# A nanobody against ketohydroxyglutarate aldolase

The nanobody covered a patch of β-strands on ketohydroxyglutarate aldolase from Actinomycetes, along with a short helical turn and neighboring loops. This surface mixed exposed hydrophobic side chains with acidic residues and backbone groups available for hydrogen bonding.

Target sequence, possibly a single domain of the enzyme: MSDRITVSVNDDHVTQIDDLAERLRTAGMRVDQVLSAAGMITGAVDQDRRASIAMVPGVAAVEDETSFQLPPPESDIQ

Starting nanobody: QVQLVESGGGLVRPGGSLRLSCAASGSISSLVVVGWYRQAPGKQRELVARIYRSGYIYYADSVKGRFTISRDNAKNAVYLQMNSLKPEDTAVYYCNAYELRGELYEYWGQGTQVTVSS

Here is the predicted structure of the unmutated complex.
């Protein structure tokens, strides 16, 4: 079971966000977007690896994607 | 579409205080991060503070302990309380925000001047 997550980057690592993204990949995150201007990284992780993501140096917060995304209008079953 | 409007800038003596406001014309709850940048004449624009939707707050080292960022979702606004102002804080202060709706959307205010002078 995979969770879609958004990772907030703390200020010590904002200029090194690509290095953080690689550490997140090594920790088991499938990285979709590296949003350097906003200080955020998005992607997915298996539920049993999620705690490891929060412990990666440079991670300030981990949130579920449902806080950030709406379904596209054409994805509805009508 | 979000529009950001800054207010609260002005002229103040060293050691004084100002409170900047950033009012949003759209729902601030859709913004994943809101913050303040500043730009002094002849310098690059620099990040001063930002507040994430998660509650995480960043401050630049030069303002830690003197500036406080906050948000008020009921008033759809973000504030920057600036205390113990120094001449080197003189700059145009810009409100900035990001919205993540599949893609990242960037919004900027028009800026408000802060001048700290004897």
């Amino acid at each position: 079971m995979s969770d879609r997550i958004t990772v907030s980057v703390n200020d010590d690592h904002v200029t090194q966000i690509d290095d953080l993204a690689e550490r997140l990949r090594t920790a088991g995150m499938r990285v979709d977007q590296v949003l350097s201007a906003a200080g955020m990284i998005t992607g997915a992780v298996d539920q049993d690896r999620r705690a490891s993501i929060a412990m990666v140096p440079g991670v300030a917060a981990v949130e579920d994607e449902t806080s950030f995304q709406l379904p596209p209008p054409e994805s509805d079953i009508q | 579409q979000v529009q950001l409007v800054e207010s609260g800038g002005g002229l103040v003596r060293p050691g004084g205080s100002l409170r900047l406001s950033c009012a949003a014309s759209g729902s601030i709850s859709s913004l994943v991060v809101v913050g303040w940048y500043r730009q002094a004449p002849g310098k690059q624009r620099e990040l001063v503070a930002r507040i994430y939707r998660s509650g995480y707050i960043y401050y630049a080292d030069s303002v830690k302990g003197r500036f406080t960022i906050s948000r008020d979702n009921a008033k759809n606004a973000v504030y920057l309380q600036m205390n113990s102002l120094k001449p080197e804080d003189t700059a145009v202060y810009y409100c900035n925000a990001y919205e993540l709706r599949g893609e990242l959307y960037e919004y900027w205010g028009q800026g408000t001047q802060v001048t700290v002078s004897s």

Residues are numbered sequentially along each chain, without an antibody numbering scheme. All structures and effects on binding here are a prediction model's estimates, presumably sensible but never measured.

Of the nanobody's three binding loops, CDR1 touched target A38 and M40, and CDR3 lay over target L35, A37 and A38. CDR2 reached from target A37 and A38 to S8, D11, E63 and F68. Each variant was compared with the parent sequence, meaning the best design up to that point.

## The binding loops around target M40

The first variant combined Y52H in CDR2 with L104F in CDR3, and the predicted effect was positive. Y52 had rested on target S8 and M40 and hydrogen-bonded to the A38 backbone. The smaller histidine kept that packing but bonded to S8 instead. F104 stayed on target L35, exchanging the leucine's contact with A38 for Q33 and T42.

Nearby, binder S54 gained a hydrogen bond to target S8, while binder Y98 reached target L35 and binder L100 reached target E65. A compact polar ring and a broader hydrophobic one plausibly suited these sites, although neither swap could be credited alone. This variant became the parent sequence.

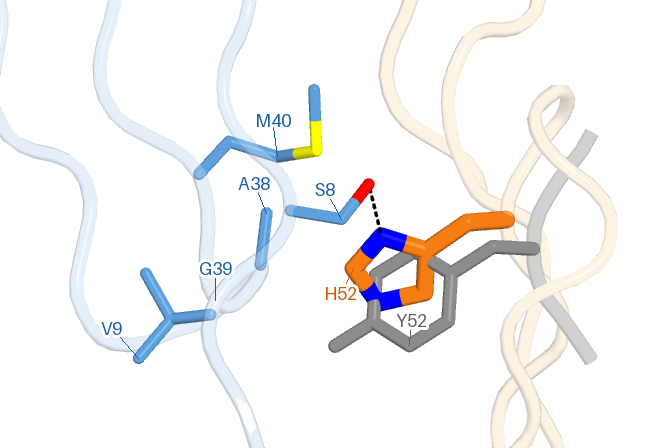
Y52H near target S8, A38 and M40, with the old side chain in gray, the new one in orange and target residues in blue. Here and below, any dashes link polar atoms that lie close in one sampled model; the text goes by what most predictions agree on, which may be fewer bonds.

Y56T, in CDR2, had a strongly negative predicted effect. The tyrosine had lain against target N10 and A60 and hydrogen-bonded to D11, including its backbone. With threonine, the model found no reliable binding arrangement. Threonine also carries a hydroxyl, but probably held it too close to the binder's backbone to reach D11.

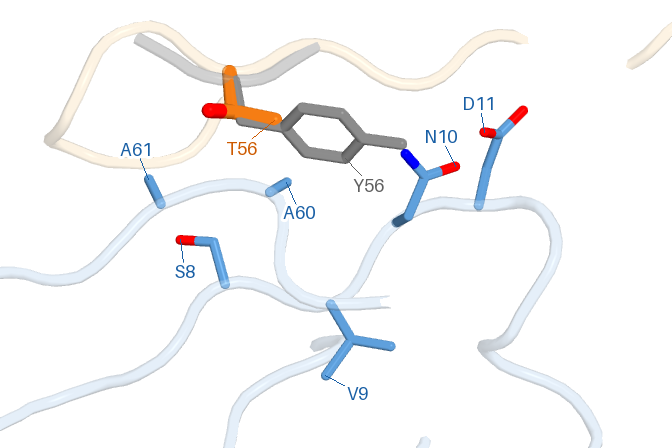
Y56T beside target N10, D11 and A60, overlaid on the parent's pose.

For V33S in CDR1, the predicted effect was also strongly negative. The valine had touched target A38, and the serine variant could not be placed with confidence. So modest a contact hardly explained the loss; the valine may also have supported the surrounding binder residues.

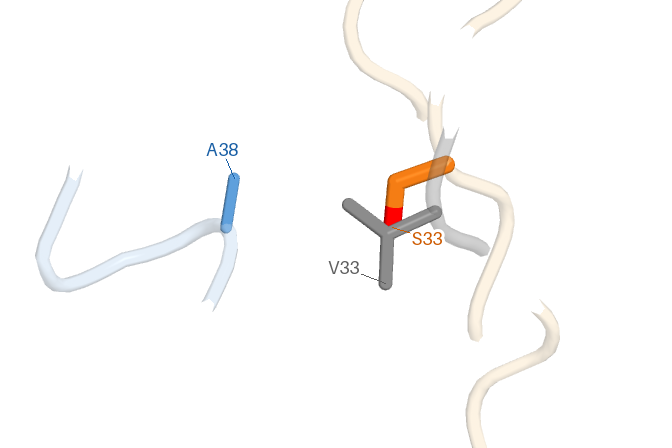
V33S next to target A38.

## From the acidic edge to the hydrophobic patch

Pairing R53S in CDR2 with F104S in CDR3 gave a large negative predicted effect. In the parent sequence, R53 formed a salt bridge with target E63 and a hydrogen bond to the E65 backbone. The nanobody now shifted, with S53 bonding to target T66 and lying against S67 and F68. S104 only grazed target Q33 and L35, where the phenylalanine had made firm contact.

The binder's framework gained contacts with target P71 and P73, but the hydrogen bond from binder Y56 to target D11 disappeared. The new contacts evidently did not compensate for those lost.

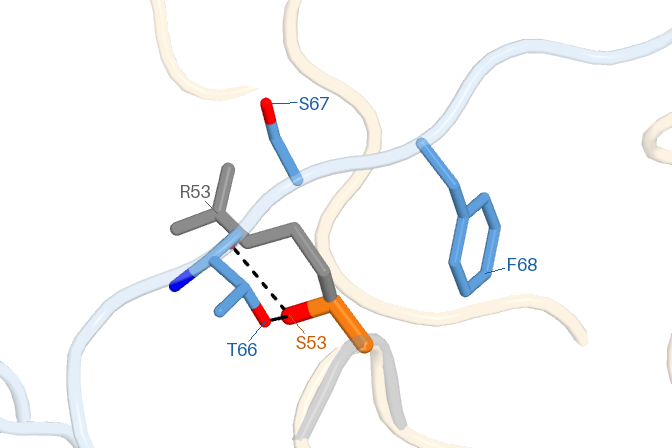
R53S near target T66, S67 and F68, with the earlier binder overlaid on the variant's pose.

The CDR3 swap Y98R was strongly negative in the prediction. The tyrosine had covered target L35 and A38, whereas arginine left the complex without a dependable pose. A flexible, charged side chain was probably a poor substitute for a flat ring on this nonpolar patch.

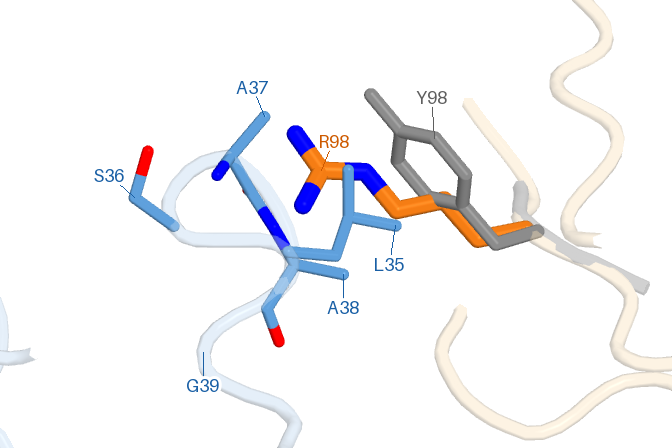
Y98R near target L35, A37 and A38, overlaid on the parent's pose.

R53S on its own had a negative predicted effect. Serine rested on target F68 in place of arginine's bonds to E63 and E65. The nanobody shifted, and binder S54 lost its hydrogen bond to target S8. The penalty was smaller than for the double swap, suggesting that both the arginine and the ring at position 104 had contributed.

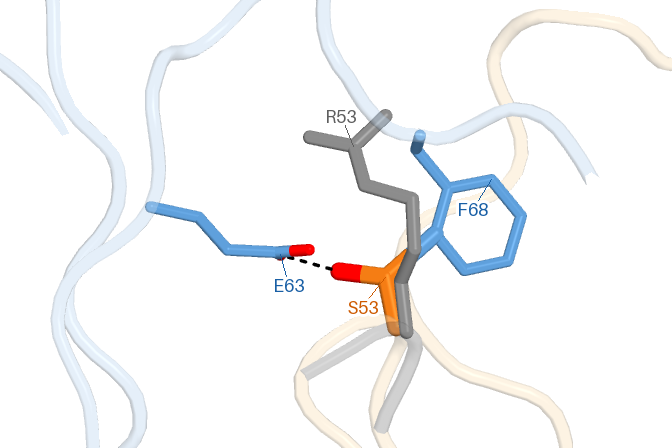
R53S beside target E63 and F68, with the earlier binder overlaid on the variant's pose.

## CDR2 between target D11 and A38

With Y56I, the predicted effect was strongly negative, and no trustworthy pose emerged. Isoleucine offered a hydrophobic surface for target N10 and A60 but could not reproduce tyrosine's hydrogen bonding to D11. Taken with Y56T, this suggested that the site needed a ring, a far-reaching polar tip or both.

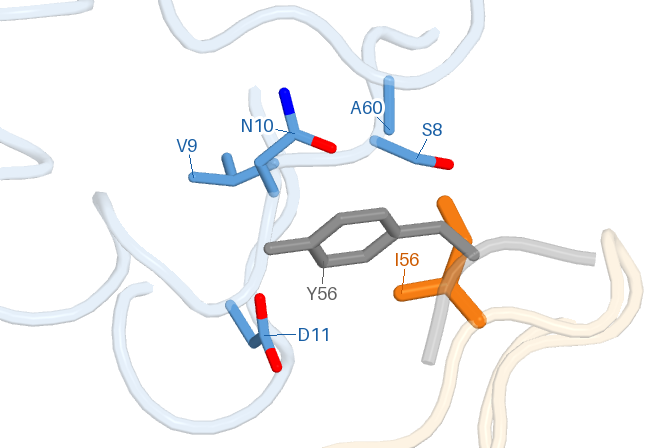
Y56I near target N10, D11 and A60.

R50V in CDR2, together with G102D in CDR3, produced a large negative predicted effect. R50 had hydrogen-bonded to the backbone of target A37 and leaned on A38, while G102 had bonded through its own backbone to target Q33. The variant had no well-defined placement. Valine lacked a side-chain donor, and aspartate may have strained the loop, but their effects could not be separated.

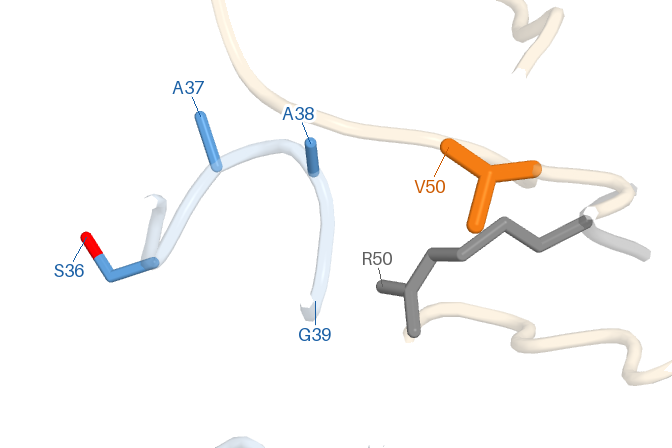
R50V beside target A37 and A38.

The single swap R50L was likewise strongly negative in the model, which again failed to settle on a pose. Leucine could in principle cover target A38, but could not donate a hydrogen bond to the A37 backbone. Position 50 appeared to need more than hydrophobic bulk.

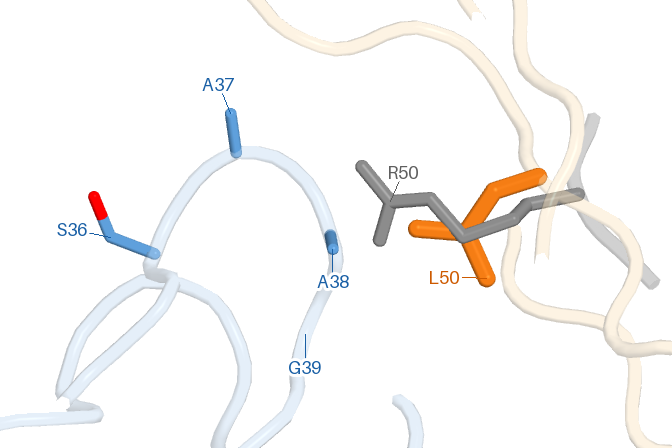
R50L beside target A37 and A38.

Combining S54R and Y56S in CDR2 had a strongly negative predicted effect. S54 had hydrogen-bonded to target S8 and, through its backbone, to E63, while Y56 had engaged target N10, D11 and A60. The new pair yielded no credible complex. Arginine may have crowded the site, although losing the tyrosine could have been enough.

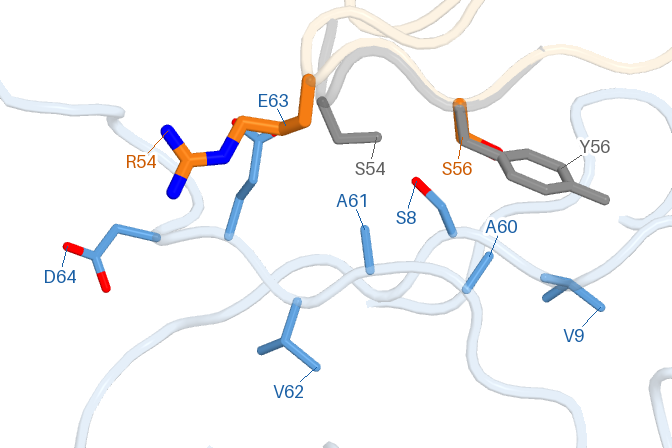
S54R and Y56S near target S8, A60 and E63, overlaid on the parent's pose.

## The helical turn and its surroundings

S29L in CDR1 and Y98W in CDR3 together had a positive predicted effect. S29 had made no lasting target contact, and the leucine only brushed target S67 and F68. W98 covered target L35 and A38, as the tyrosine had. Its larger ring may have fitted that patch more fully, but the contacts did not reveal which swap helped. Both passed into the parent sequence.

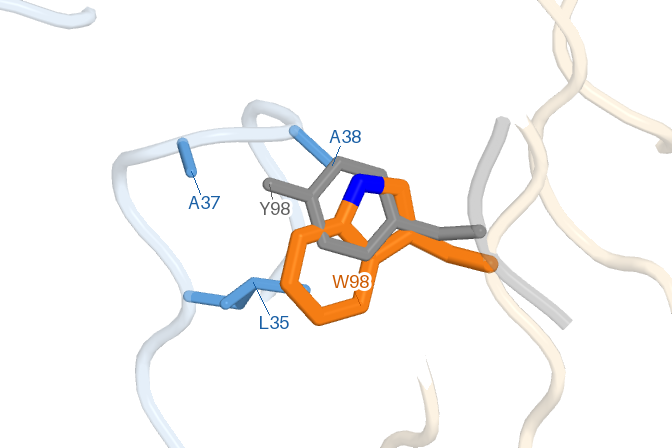
Y98W against target L35, A37 and A38.

For R50K, the predicted effect was strongly positive. Arginine had bonded to the backbone of target A37; lysine bonded to that of A38 and formed a salt bridge with target D11. Binder H52 also gained a hydrogen bond to the A38 backbone. These gains apparently outweighed the loss of binder V33's contact with target A38 and binder S54's backbone bond to target E63.

Lysine kept the positive charge, and its compact tip probably fitted better between the acid and the backbone. This variant became the new parent sequence.

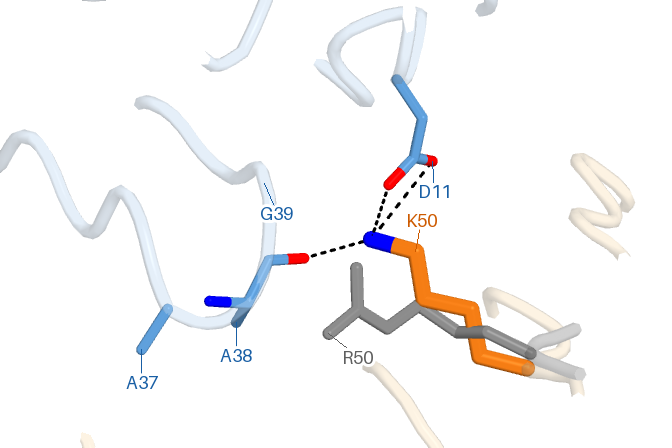
R50K near target D11, A37 and A38.

K50Y with F104D gave a strongly negative predicted effect, leaving the nanobody's position uncertain. Tyrosine could not replace lysine's salt bridge to target D11. Aspartate put a charge where the phenylalanine had covered target Q33, L35, M40 and T42. Either change could have been responsible.

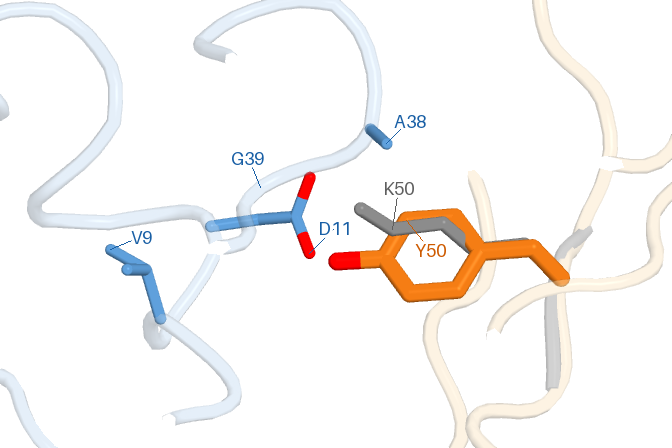
K50Y near target D11 and A38, overlaid on the parent's pose.

## Along the strands from target E63 to D11

The predicted effect of V32T in CDR1 with R53N in CDR2 was strongly negative. Threonine preserved valine's contact with target M40. Asparagine, however, scarcely reached target E63 and lost arginine's salt bridge, E65 backbone bond and S67 contact. Binder H52 also lost its bond to target A38. The shorter, neutral residue at 53 was the likelier cause, though a cost from V32T could not be excluded.

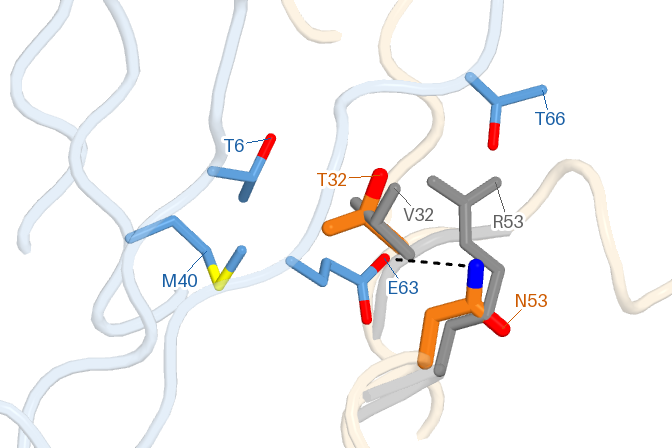
R53N and V32T near target M40, E63 and T66, with the earlier binder overlaid on the variant's pose.

S54V had a large negative predicted effect. Valine touched target A61 and E63 but lacked the hydroxyl that had bonded to target S8. Binder H52 also lost its hold on target M40 and the A38 backbone, suggesting that the small serine had helped seat this part of CDR2.

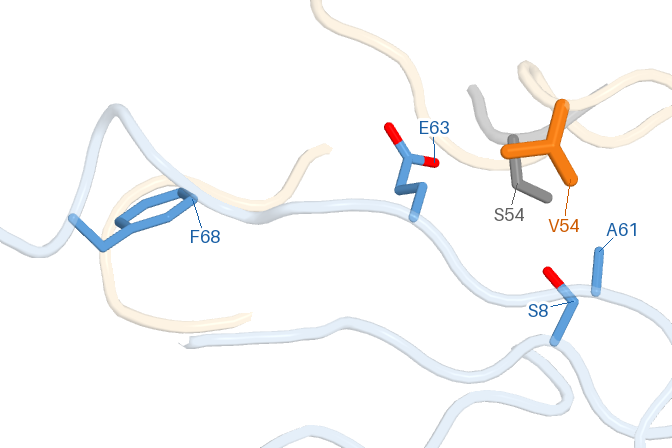
S54V among target S8, A61 and E63.

Y56Q and Y58A, both in CDR2, were strongly negative in the prediction. Glutamine merely skimmed target V9 and A60, without tyrosine's hydrogen bonds to D11. A58 still touched target D11, as Y58 had, but the nanobody shifted. Binder K50 lost its bonds to target D11 and A38, and binder V33 lost contact with target M40. One or both tyrosines probably helped hold the lysine in position.

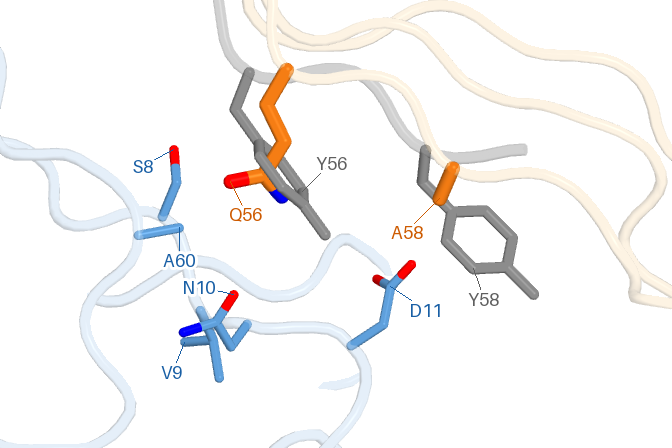
Y56Q and Y58A near target V9, D11 and A60.

## What the surface favored

The best design carried S29L, R50K, Y52H, Y98W and L104F. Its predicted improvement over the start was large, and its interface was modelled with confidence.

Final nanobody: QVQLVESGGGLVRPGGSLRLSCAASGSILSLVVVGWYRQAPGKQRELVAKIHRSGYIYYADSVKGRFTISRDNAKNAVYLQMNSLKPEDTAVYYCNAWELRGEFYEYWGQGTQVTVSS

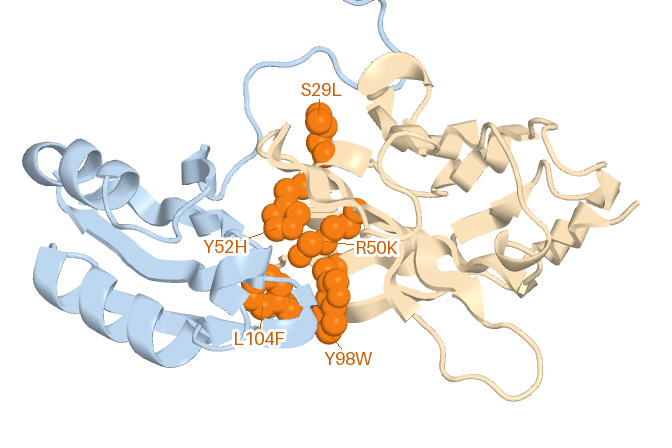
The final complex, with the target in pale blue, the binder in pale orange and side chains that differ from the start as orange spheres.

The predictions favored a precisely placed polar CDR2. Lysine at 50 linked target D11 to the A38 backbone, tyrosine at 56 also bonded to D11, and arginine at 53 paired with target E63. Histidine at 52 and a small serine at 54 supplied hydrogen bonds to target S8.

Beside this network, the predictions favored hydrophobic cover. Aromatic rings at binder positions 98 and 104 lay over target L35, A38 and M40, with valines 32 and 33 against M40. Leucine 29 reached target L70, although its own contribution remained uncertain.

The swaps to avoid, by these predictions, were those that removed the positive charge at 50 or 53, replaced the tyrosine at 56, enlarged the serine at 54, or put small polar or charged side chains at 33, 98 or 104.